# Reading an antibody interface on gas vesicle protein GvpG

A lysine on a helix of the bacterial gas vesicle protein GvpG sits where the two chains of this antibody Fv meet. In the starting design, both CDR3 loops pack against it and hydrogen-bond to it through their backbones, while a light-chain aspartate pairs with its charge.

Target sequence: MVIKGVIKIFETIIDYAEKEYYSTPAIQKKLMELNILYEEGKILKKEYEKTQDDLIERLLESRQKESDEQED

Starting design: VH: EVQLVQSGAEVKKPGASVKVSCKASGYTFTSYNMHWVRQAPGQGLEWIGGINPLTGLAFYRRKFQGRVTMTADTSTSTVYMELSSLRSEDTAVYYCARLDRKYGYSLAYWGQGTLVTVSS VL: DVQVTQSPSSLSASVGDRVTITCRSSQSLSDGDGDDDLSWYLHKPGKAPQLLIYEASNRASGVPDRFSGSGSGTDFTLTISSLQPEDFATYYCQQDGYPPSTFGQGTKVEIK

Backbone model:
Amino acid sequence: MVIKGVIKIFETIIDYAEKEYYSTPAIQKKLMELNILYEEGKILKKEYEKTQDDLIERLLESRQKESDEQED
Amino acid sequence: EVQLVQSGAEVKKPGASVKVSCKASGYTFTSYNMHWVRQAPGQGLEWIGGINPLTGLAFYRRKFQGRVTMTADTSTSTVYMELSSLRSEDTAVYYCARLDRKYGYSLAYWGQGTLVTVSS
Amino acid sequence: DVQVTQSPSSLSASVGDRVTITCRSSQSLSDGDGDDDLSWYLHKPGKAPQLLIYEASNRASGVPDRFSGSGSGTDFTLTISSLQPEDFATYYCQQDGYPPSTFGQGTKVEIK
């Protein structure tokens, strides 16, 4: 059973529109939580994929920033 | 060209485990989720789950929760699906398939299939 | 789980025939944006499935023009306008809007 209300609450928590910086551990936790909701049938496929893509983009940005800050 | 090459056929006894591999080439391995689908003899296709190779995070159909584990090895561009506590009804051809955003997140590229036979 | 049911289960046809296969979803796959998450696959014994149609009506790259998909909501159709020898296979629809993803039972298209 898919509940659209759950996806709306999840999007509010993630705050996609502002694109705020998150640390790498925080993004990884959000990805794990997203997968749990998907497995439980609480998110529609399209919303899952779009949210995952956004979180992956943020993860790569966070990893690049951490790499830059650890210059030899 | 995108290629997904799976490991060879397996024969197992009930209660055993099987680990099927899917080696990817021709694309950036970590950019696409990999899904697993099976087909039992005389039956249709059944979705099992998938994994994001960049994060290593998997997601499984509830029916398989607790018996299936999916992993990815980025150094060899290979995903694995391990199914434990095998039963005769797990006899099937197992396919890996790449999820493609270009095709509305459908399964556009498939491996050749791996026959797993579970018999006493 | 959302069920998808194909009709017919099998059919016999000749090269050149127009073939129509239907897929009915137990829940509407429409969310108002017109890209229902229903896909069609071709499957031949001993080979991997091949994606034909995604989002109900879009042909995947390299798929011949004789294949077309239509429908929305609960009722979807795959049409082969002029059957070719290589088209004798089993066809599956897949809904992927509501997890878990589910496939139809398949439609076997046989030589008449």
């Amino acid at each position: 059973m898919v509940i659209k209300g759950v996806i709306k609450i999840f999007e509010t928590i993630i705050d996609y529109a502002e694109k705020e910086y998150y640390s790498t551990p925080a993004i990884q936790k959000k990805l794990m939580e997203l997968n749990i909701l998907y497995e439980e049938g609480k998110i529609l496929k399209k919303e899952y994929e779009k949210t995952q893509d956004d979180l992956i983009e943020r993860l790569l940005e966070s990893r690049q920033k951490e790499s830059d800050e650890q210059e030899d | 060209e995108v290629q997904l090459v799976q490991s060879g056929a397996e024969v197992k006894k009930p209660g055993a485990s099987v680990k099927v591999s899917c080696k990817a080439s021709g694309y950036t391995f970590t950019s696409y989720n990999m899904h697993w689908v099976r087909q039992a003899p005389g039956q249709g296709l059944e979705w099992i789950g998938g994994i994001n190779p960049l994060t290593g995070l998997a997601f499984y159909r509830r029916k398989f929760q607790g018996r299936v584990t999916m992993t990815a090895d980025t150094s060899t561009s290979t995903v694995y699906m391990e199914l434990s506590s095998l039963r005769s009804e797990d006899t099937a051809v197992y396919y890996c398939a790449r999820l493609d955003r270009k095709y509305g997140y459908s399964l556009a590229y498939w491996g050749q299939g791996t026959l797993v036979t579970v018999s006493s | 789980d959302v069920q998808v049911t194909q009709s017919p289960s099998s059919l016999s046809a000749s090269v050149g025939d127009r073939v129509t296969i239907t897929c009915r979803s137990s829940q509407s796959l429409s969310d108002g944006d017109g890209d229902d998450d229903l896909s069609w696959y071709l499957h031949k014994p001993g080979k991997a499935p091949q994606l034909l149609i995604y989002e109900a009506s879009n042909r995947a790259s390299g798929v011949p023009d004789r294949f077309s998909g239509s429908g929305s909501g609960t009722d979807f159709t795959l049409t082969i306008s002029s059957l070719q020898p290589e088209d004798f296979a089993t066809y599956y629809c897949q809904q992927d809007g509501y997890p878990p993803s589910t496939f139809g039972q398949g439609t076997k298209v046989e030589i008449k």

That lysine is target K45. Numbering runs sequentially along each chain and follows no antibody scheme. All structures and outcomes here are computational predictions assessed at the interface, not measurements. Each variant is built on the incumbent, the best design so far, and compared with it.

## 1. Heavy-chain F59Y+R101N

F59 in CDR-H2 packs against target N35, Y38, E39 and Y48, while R101 in CDR-H3 forms a salt bridge with target D53. Predicted binding is far weaker, and no reliable pose emerges. The lost charge pair or the added hydroxyl could be responsible, but their effects cannot be separated.

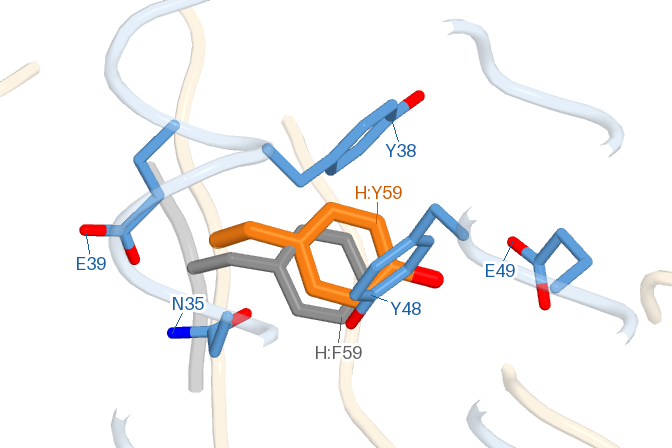
Heavy-chain F59Y, with the old side chain gray, the new one orange, and target N35, Y38, E39, Y48 and E49 blue. Throughout, dashed lines are the polar contacts of just the one model drawn; the text follows the consensus of the predictions, so the two can differ.

## 2. Heavy-chain Y105F

Y105 in CDR-H3 lies against target K45 and E49, hydrogen-bonds to D53, and makes a backbone hydrogen bond to K45. Removing its hydroxyl is predicted to be severely damaging. The pose becomes uncertain, suggesting that the ring's polar tip helps position this loop.

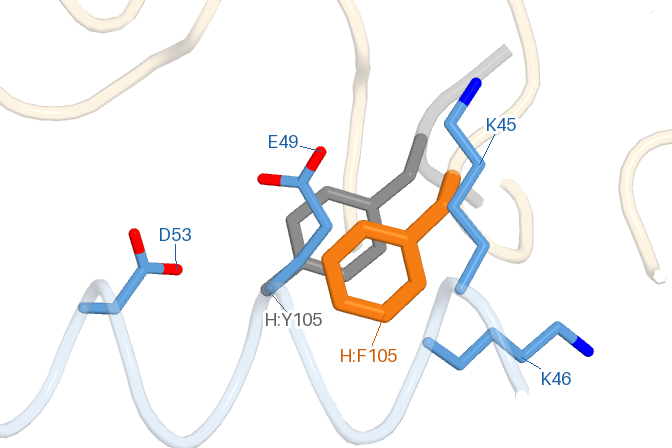
Heavy-chain Y105F beside target K45, K46, E49 and D53.

## 3. Heavy-chain F59E

Glutamate replaces the ring resting among target N35, Y38, E39 and Y48. By the score, the variant is far inferior, and its placement is unreliable. It probably gives up aromatic packing while bringing a negative charge close to target E39.

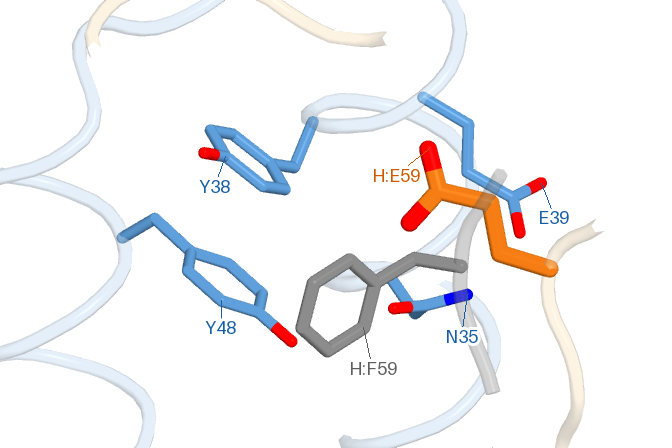
Heavy-chain F59E among target N35, Y38, E39 and Y48.

## 4. Heavy-chain Y105E

The tyrosine touching target K45, E49 and D53 becomes an acid. Predicted binding is much weaker, with no dependable pose. Although glutamate could in principle pair with the lysine, it lacks the ring and may be repelled by the two target acids.

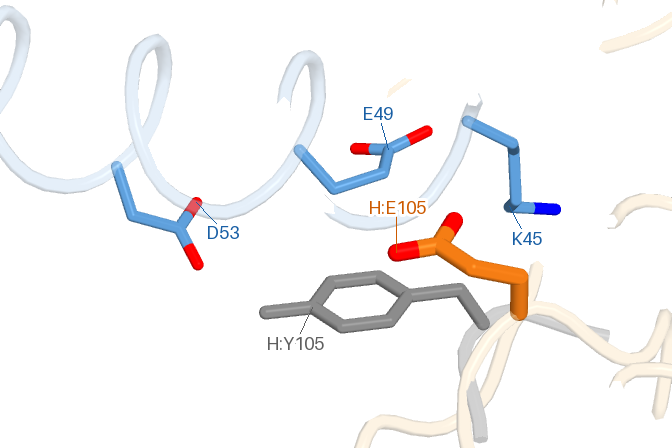
Heavy-chain Y105E, overlaid on the incumbent's pose, with target K45, E49 and D53.

## 5. Heavy-chain A58M + light-chain D96K

Heavy-chain A58 makes a backbone hydrogen bond to target N35, and light-chain D96 packs and pairs with target K45. The combination is predicted to be highly damaging and leaves the pose unresolved. Charge reversal beside K45 is a plausible cause, though methionine's bulk may contribute.

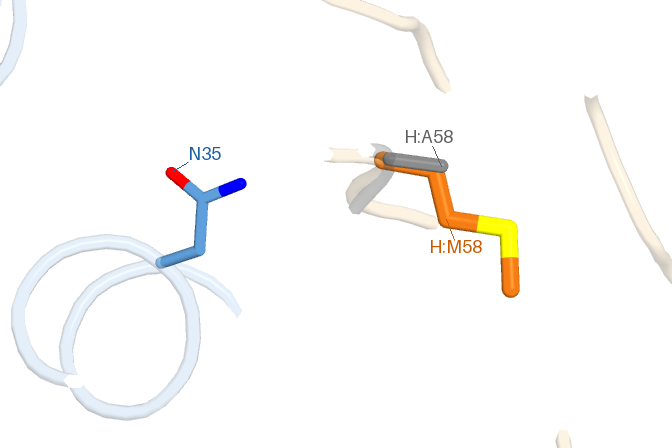
Heavy-chain A58M, overlaid on the incumbent's pose, near target N35.

## 6. Heavy-chain A58L

Here only the alanine changes, at the position whose backbone bonds to target N35. The result is far inferior by the score. No trustworthy pose is available, but a larger side chain might displace this stretch of CDR-H2.

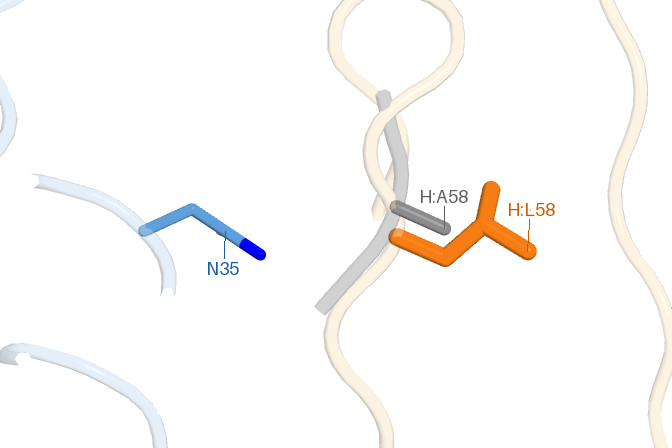
Heavy-chain A58L near target N35.

## 7. Heavy-chain Y105G

Glycine removes the side chain that meets target K45, E49 and D53. Predicted binding is far weaker, and the complex is uncertain. Lost packing and a more flexible loop are both likely costs.

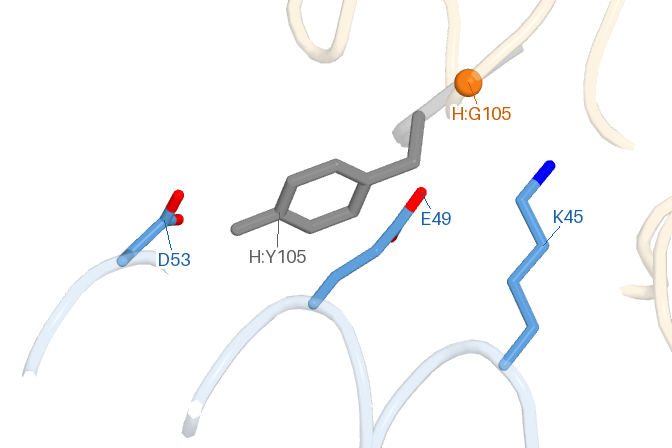
Heavy-chain Y105G with target K45, E49 and D53.

## 8. Light-chain G97L

G97 in CDR-L3 shares a backbone-to-backbone hydrogen bond with target K45. With leucine, predicted binding is far stronger, and this variant becomes the incumbent. L97 keeps the bond and packs against target L44, while heavy-chain L99 gains contact with K45. The likely benefit is that leucine covers a hydrophobic neighbor that glycine cannot reach, without sacrificing the backbone interaction.

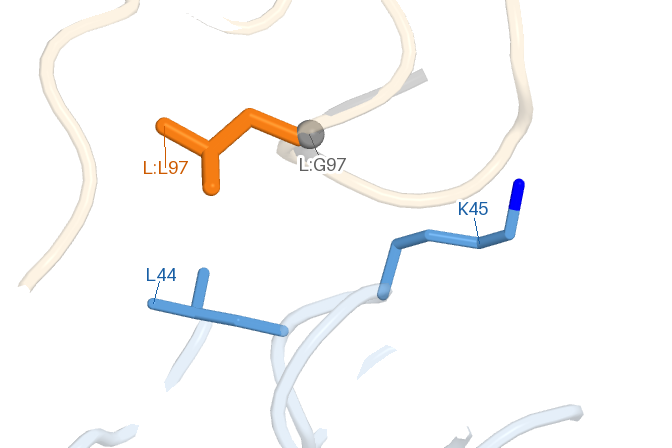
Light-chain G97L beside target L44 and K45.

## 9. Heavy-chain N52S+L54W

In CDR-H2, N52 hydrogen-bonds to target Q52 and L54 rests on target I56. The pair is predicted to be very damaging, with no reliable placement. Tryptophan may crowd the helix, or serine may be too short to keep the bond.

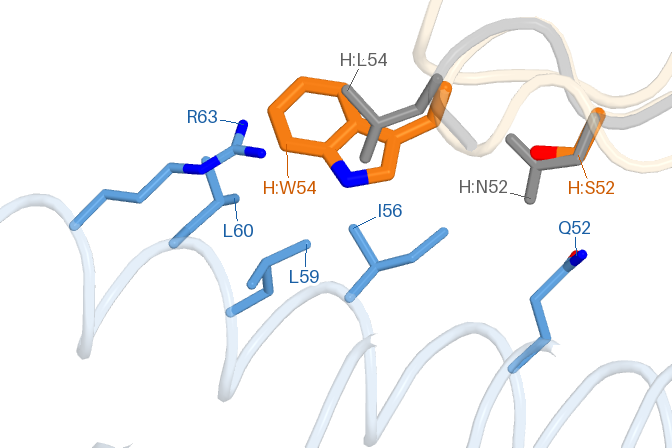
Heavy-chain N52S+L54W facing target Q52, I56, L59, L60 and R63.

## 10. Heavy-chain Y105K

In the incumbent, Y105 packs against target K46 and E49 and still bonds to K45 and D53. Lysine is far inferior by the score and yields no convincing pose. A charge complementary to the nearby acids apparently cannot replace tyrosine, perhaps partly because target lysines are also close.

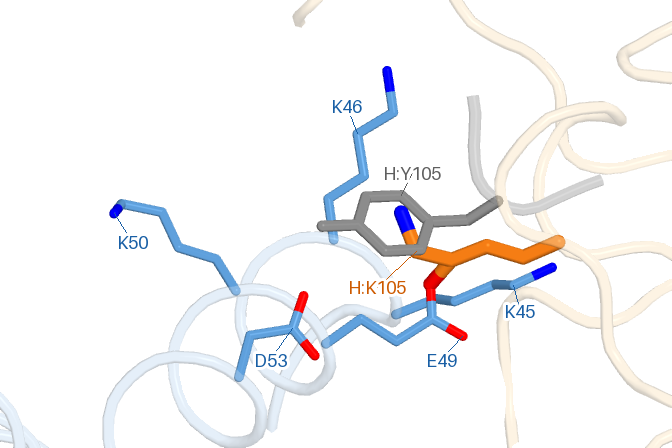
Heavy-chain Y105K among target K45, K46, E49, K50 and D53.

## 11. Light-chain D35N

D35 in CDR-L1 forms a salt bridge with target K46. Neutralizing it is predicted to be tolerated, with about the same result, so the incumbent stays. The asparagine only grazes K46, and other light-chain acids around that lysine probably compensate.

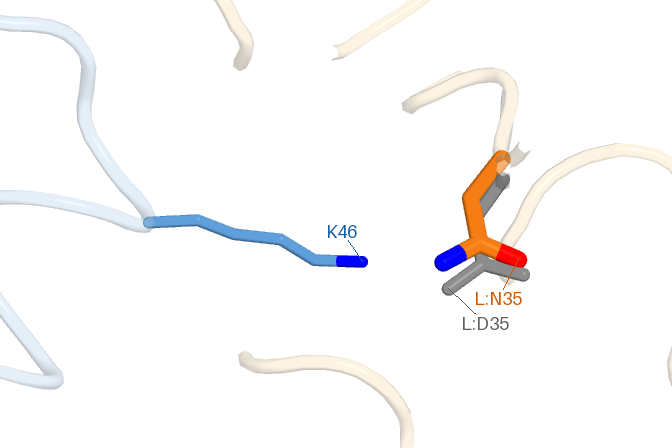
Light-chain D35N near target K46.

## 12. Light-chain L97S

L97 packs against target L44 and bonds to the backbone of K45. Predicted binding is much weaker with serine. The backbone bond survives, but the L44 packing disappears, as do the salt bridges from light-chain D31 and D35 to target K46. Together with the glycine comparison, this points to the value of a hydrophobic side chain here.

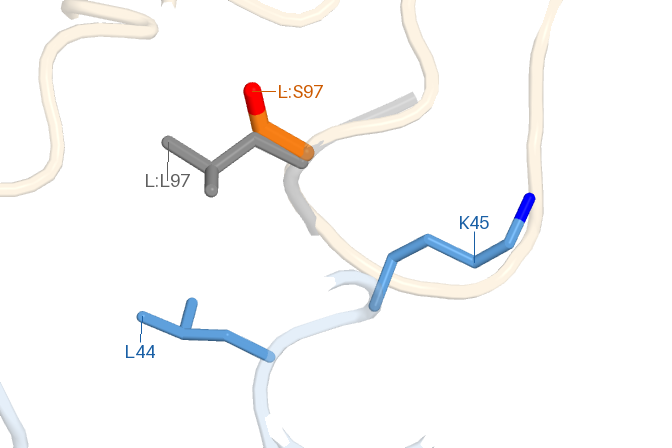
Light-chain L97S beside target L44 and K45.

## 13. Heavy-chain A58L

The alanine whose backbone bonds to target N35 again becomes leucine, now alongside light-chain L97. The mutation is predicted to be strongly damaging. The N35 bond persists, light-chain Y98 gains contact with target I3, and heavy-chain L99 loses K45. These distant changes hint at a shifted fit but do not clearly explain so large a penalty.

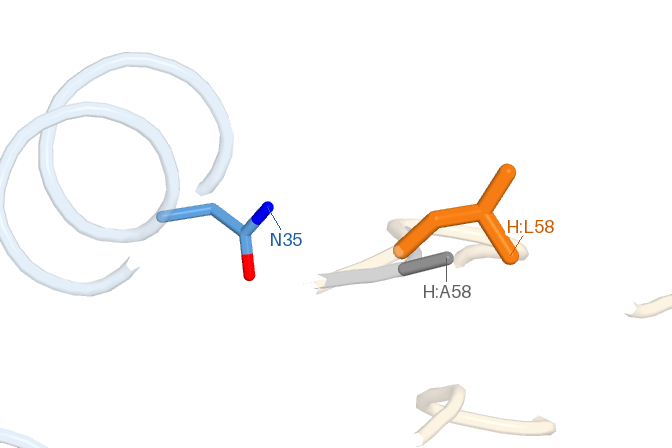
Heavy-chain A58L with target N35.

## 14. Light-chain Y98V+S101E

In CDR-L3, Y98 touches target V2 and L44, while S101 has no consistent partner. The pair is superior by the score and is carried forward. V98 packs against target G41, and E101 packs and forms a salt bridge with K45. Heavy-chain N33 gains a hydrogen bond to target E49, and heavy-chain T55 meets I56.

In exchange, packing is lost between heavy-chain L99 and target K45 and between light-chain D37 and target K46. Heavy-chain Y105 also loses its bond to D53, so that bond alone seems an incomplete explanation for the tyrosine preference. The new charge pair plausibly drives the gain, but neither mutation is tested alone.

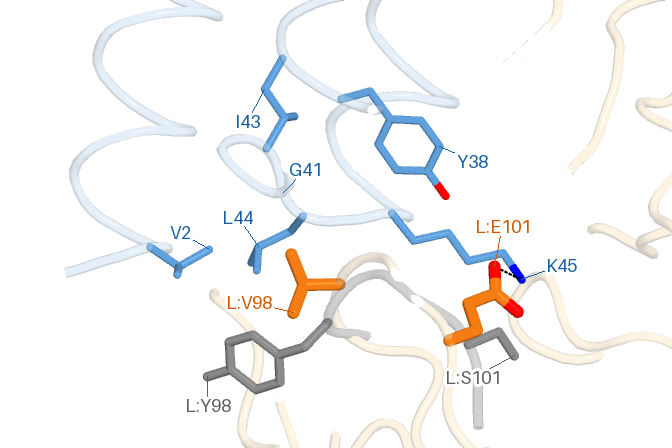
Light-chain Y98V+S101E with target V2, Y38, G41, I43, L44 and K45.

## 15. Heavy-chain N52Y

N52 both packs against and hydrogen-bonds to target Q52. Predicted binding is essentially unchanged, and the incumbent remains. Tyrosine drops the bond but touches Q52 and I56, while heavy-chain T55 loses I56. The new packing may roughly offset these losses.

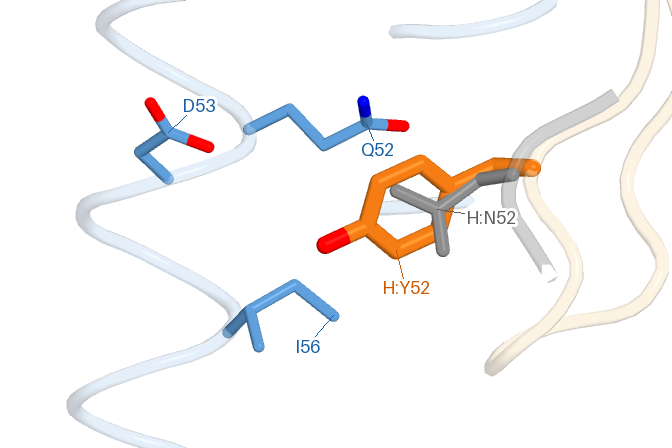
Heavy-chain N52Y beside target Q52, D53 and I56.

## 16. Heavy-chain N52D

The same amide next to target Q52 becomes a similarly shaped acid. This is predicted to be tolerated, without displacing the incumbent. Aspartate keeps the bond and the packing, which probably explains the even result. Elsewhere, heavy-chain N33 bonds to Q52 and light-chain D37 packs against K46, while heavy-chain T55 loses I56.

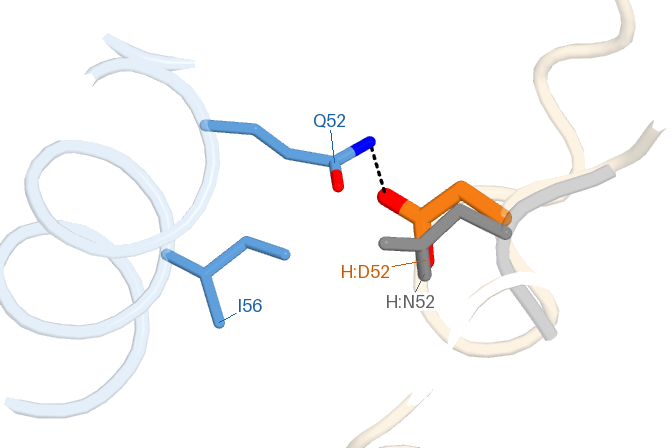
Heavy-chain N52D beside target Q52 and I56.

## 17. Heavy-chain T55V + light-chain E55R

Heavy-chain T55 rests on target I56, and light-chain E55 in CDR-L2 pairs with target K46. The variant is about level by the score and is not kept. Valine only brushes target L31 and L59, and arginine finds no steady partner. Light-chain D37 loses its bridge to K46, but light-chain D33 gains one, suggesting that these acids can stand in for one another.

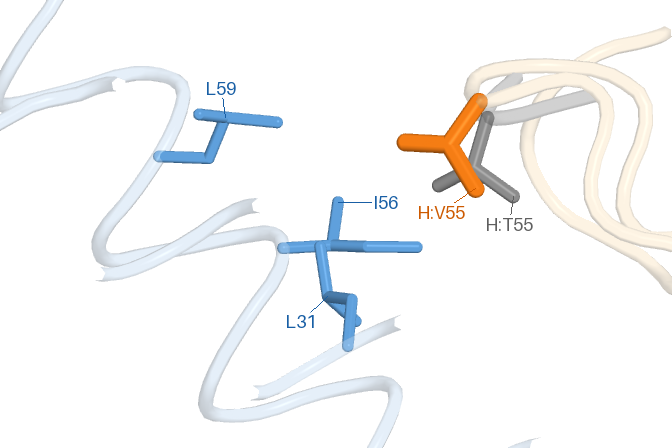
Heavy-chain T55V near target L31, I56 and L59.

## 18. Light-chain P99S

P99 in CDR-L3 lies against target Y38 and G41. Serine is predicted to be advantageous and joins the incumbent. It keeps the Y38 contact, while light-chain V98 moves from G41 to L44. Heavy-chain N33 gains a bond to target Q52, and heavy-chain T55 reaches L31. Releasing proline's backbone constraint may let the interface settle more closely.

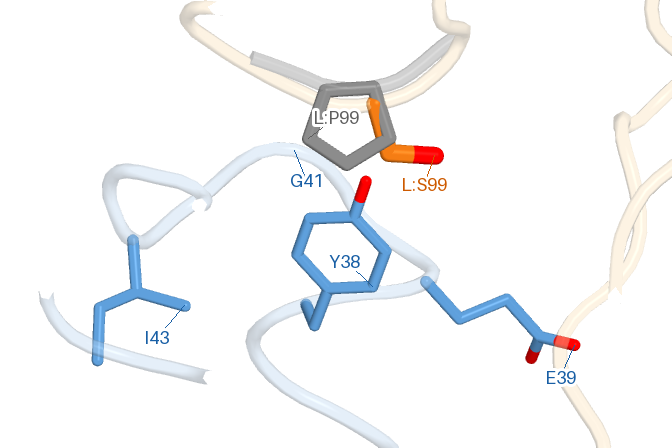
Light-chain P99S with target Y38, E39, G41 and I43.

## What GvpG wants from a binder

The best design carries light-chain G97L+Y98V+P99S+S101E, and its predicted binding is far stronger than that of the start.

Final design: VH: EVQLVQSGAEVKKPGASVKVSCKASGYTFTSYNMHWVRQAPGQGLEWIGGINPLTGLAFYRRKFQGRVTMTADTSTSTVYMELSSLRSEDTAVYYCARLDRKYGYSLAYWGQGTLVTVSS VL: DVQVTQSPSSLSASVGDRVTITCRSSQSLSDGDGDDDLSWYLHKPGKAPQLLIYEASNRASGVPDRFSGSGSGTDFTLTISSLQPEDFATYYCQQDLVSPETFGQGTKVEIK

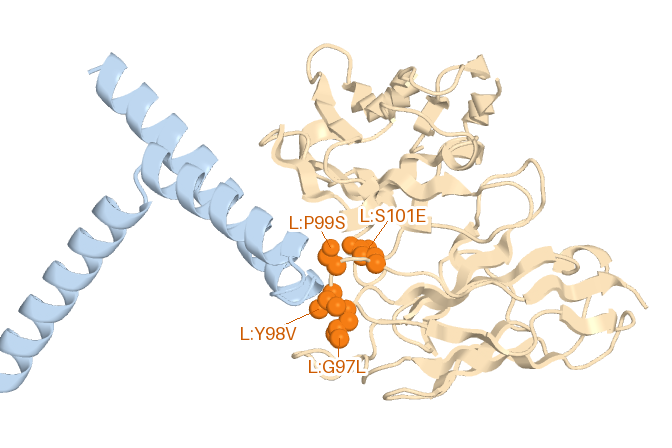
The final complex, with the target pale blue, the binder pale orange, and side chains that differ from the start as orange spheres.

The predictions favor an acidic light-chain surface with a hydrophobic contact beside it. Light-chain D96 and E101 pair with target K45, while a seemingly more forgiving cluster of acids in CDR-L1 and CDR-L2 surrounds K46. Light-chain position 97 prefers leucine against target L44 over glycine or serine. Serine beats proline at 99, and V98 is supported only together with E101.

On the heavy chain, they favor tyrosine at 105, phenylalanine at 59 against target Y38 and E39, and a small alanine at 58. Heavy-chain L54 and L57 cover hydrophobic helix residues and R101 pairs with target D53, though none is tested alone. Position 52 accepts asparagine, aspartate or tyrosine.

The predictions argue against replacing heavy-chain Y105, enlarging A58 or putting an acid at 59. Heavy-chain F59Y+R101N and N52S+L54W are also best avoided, and light-chain D96K is suspect, although each of those mutations is seen only within a pair.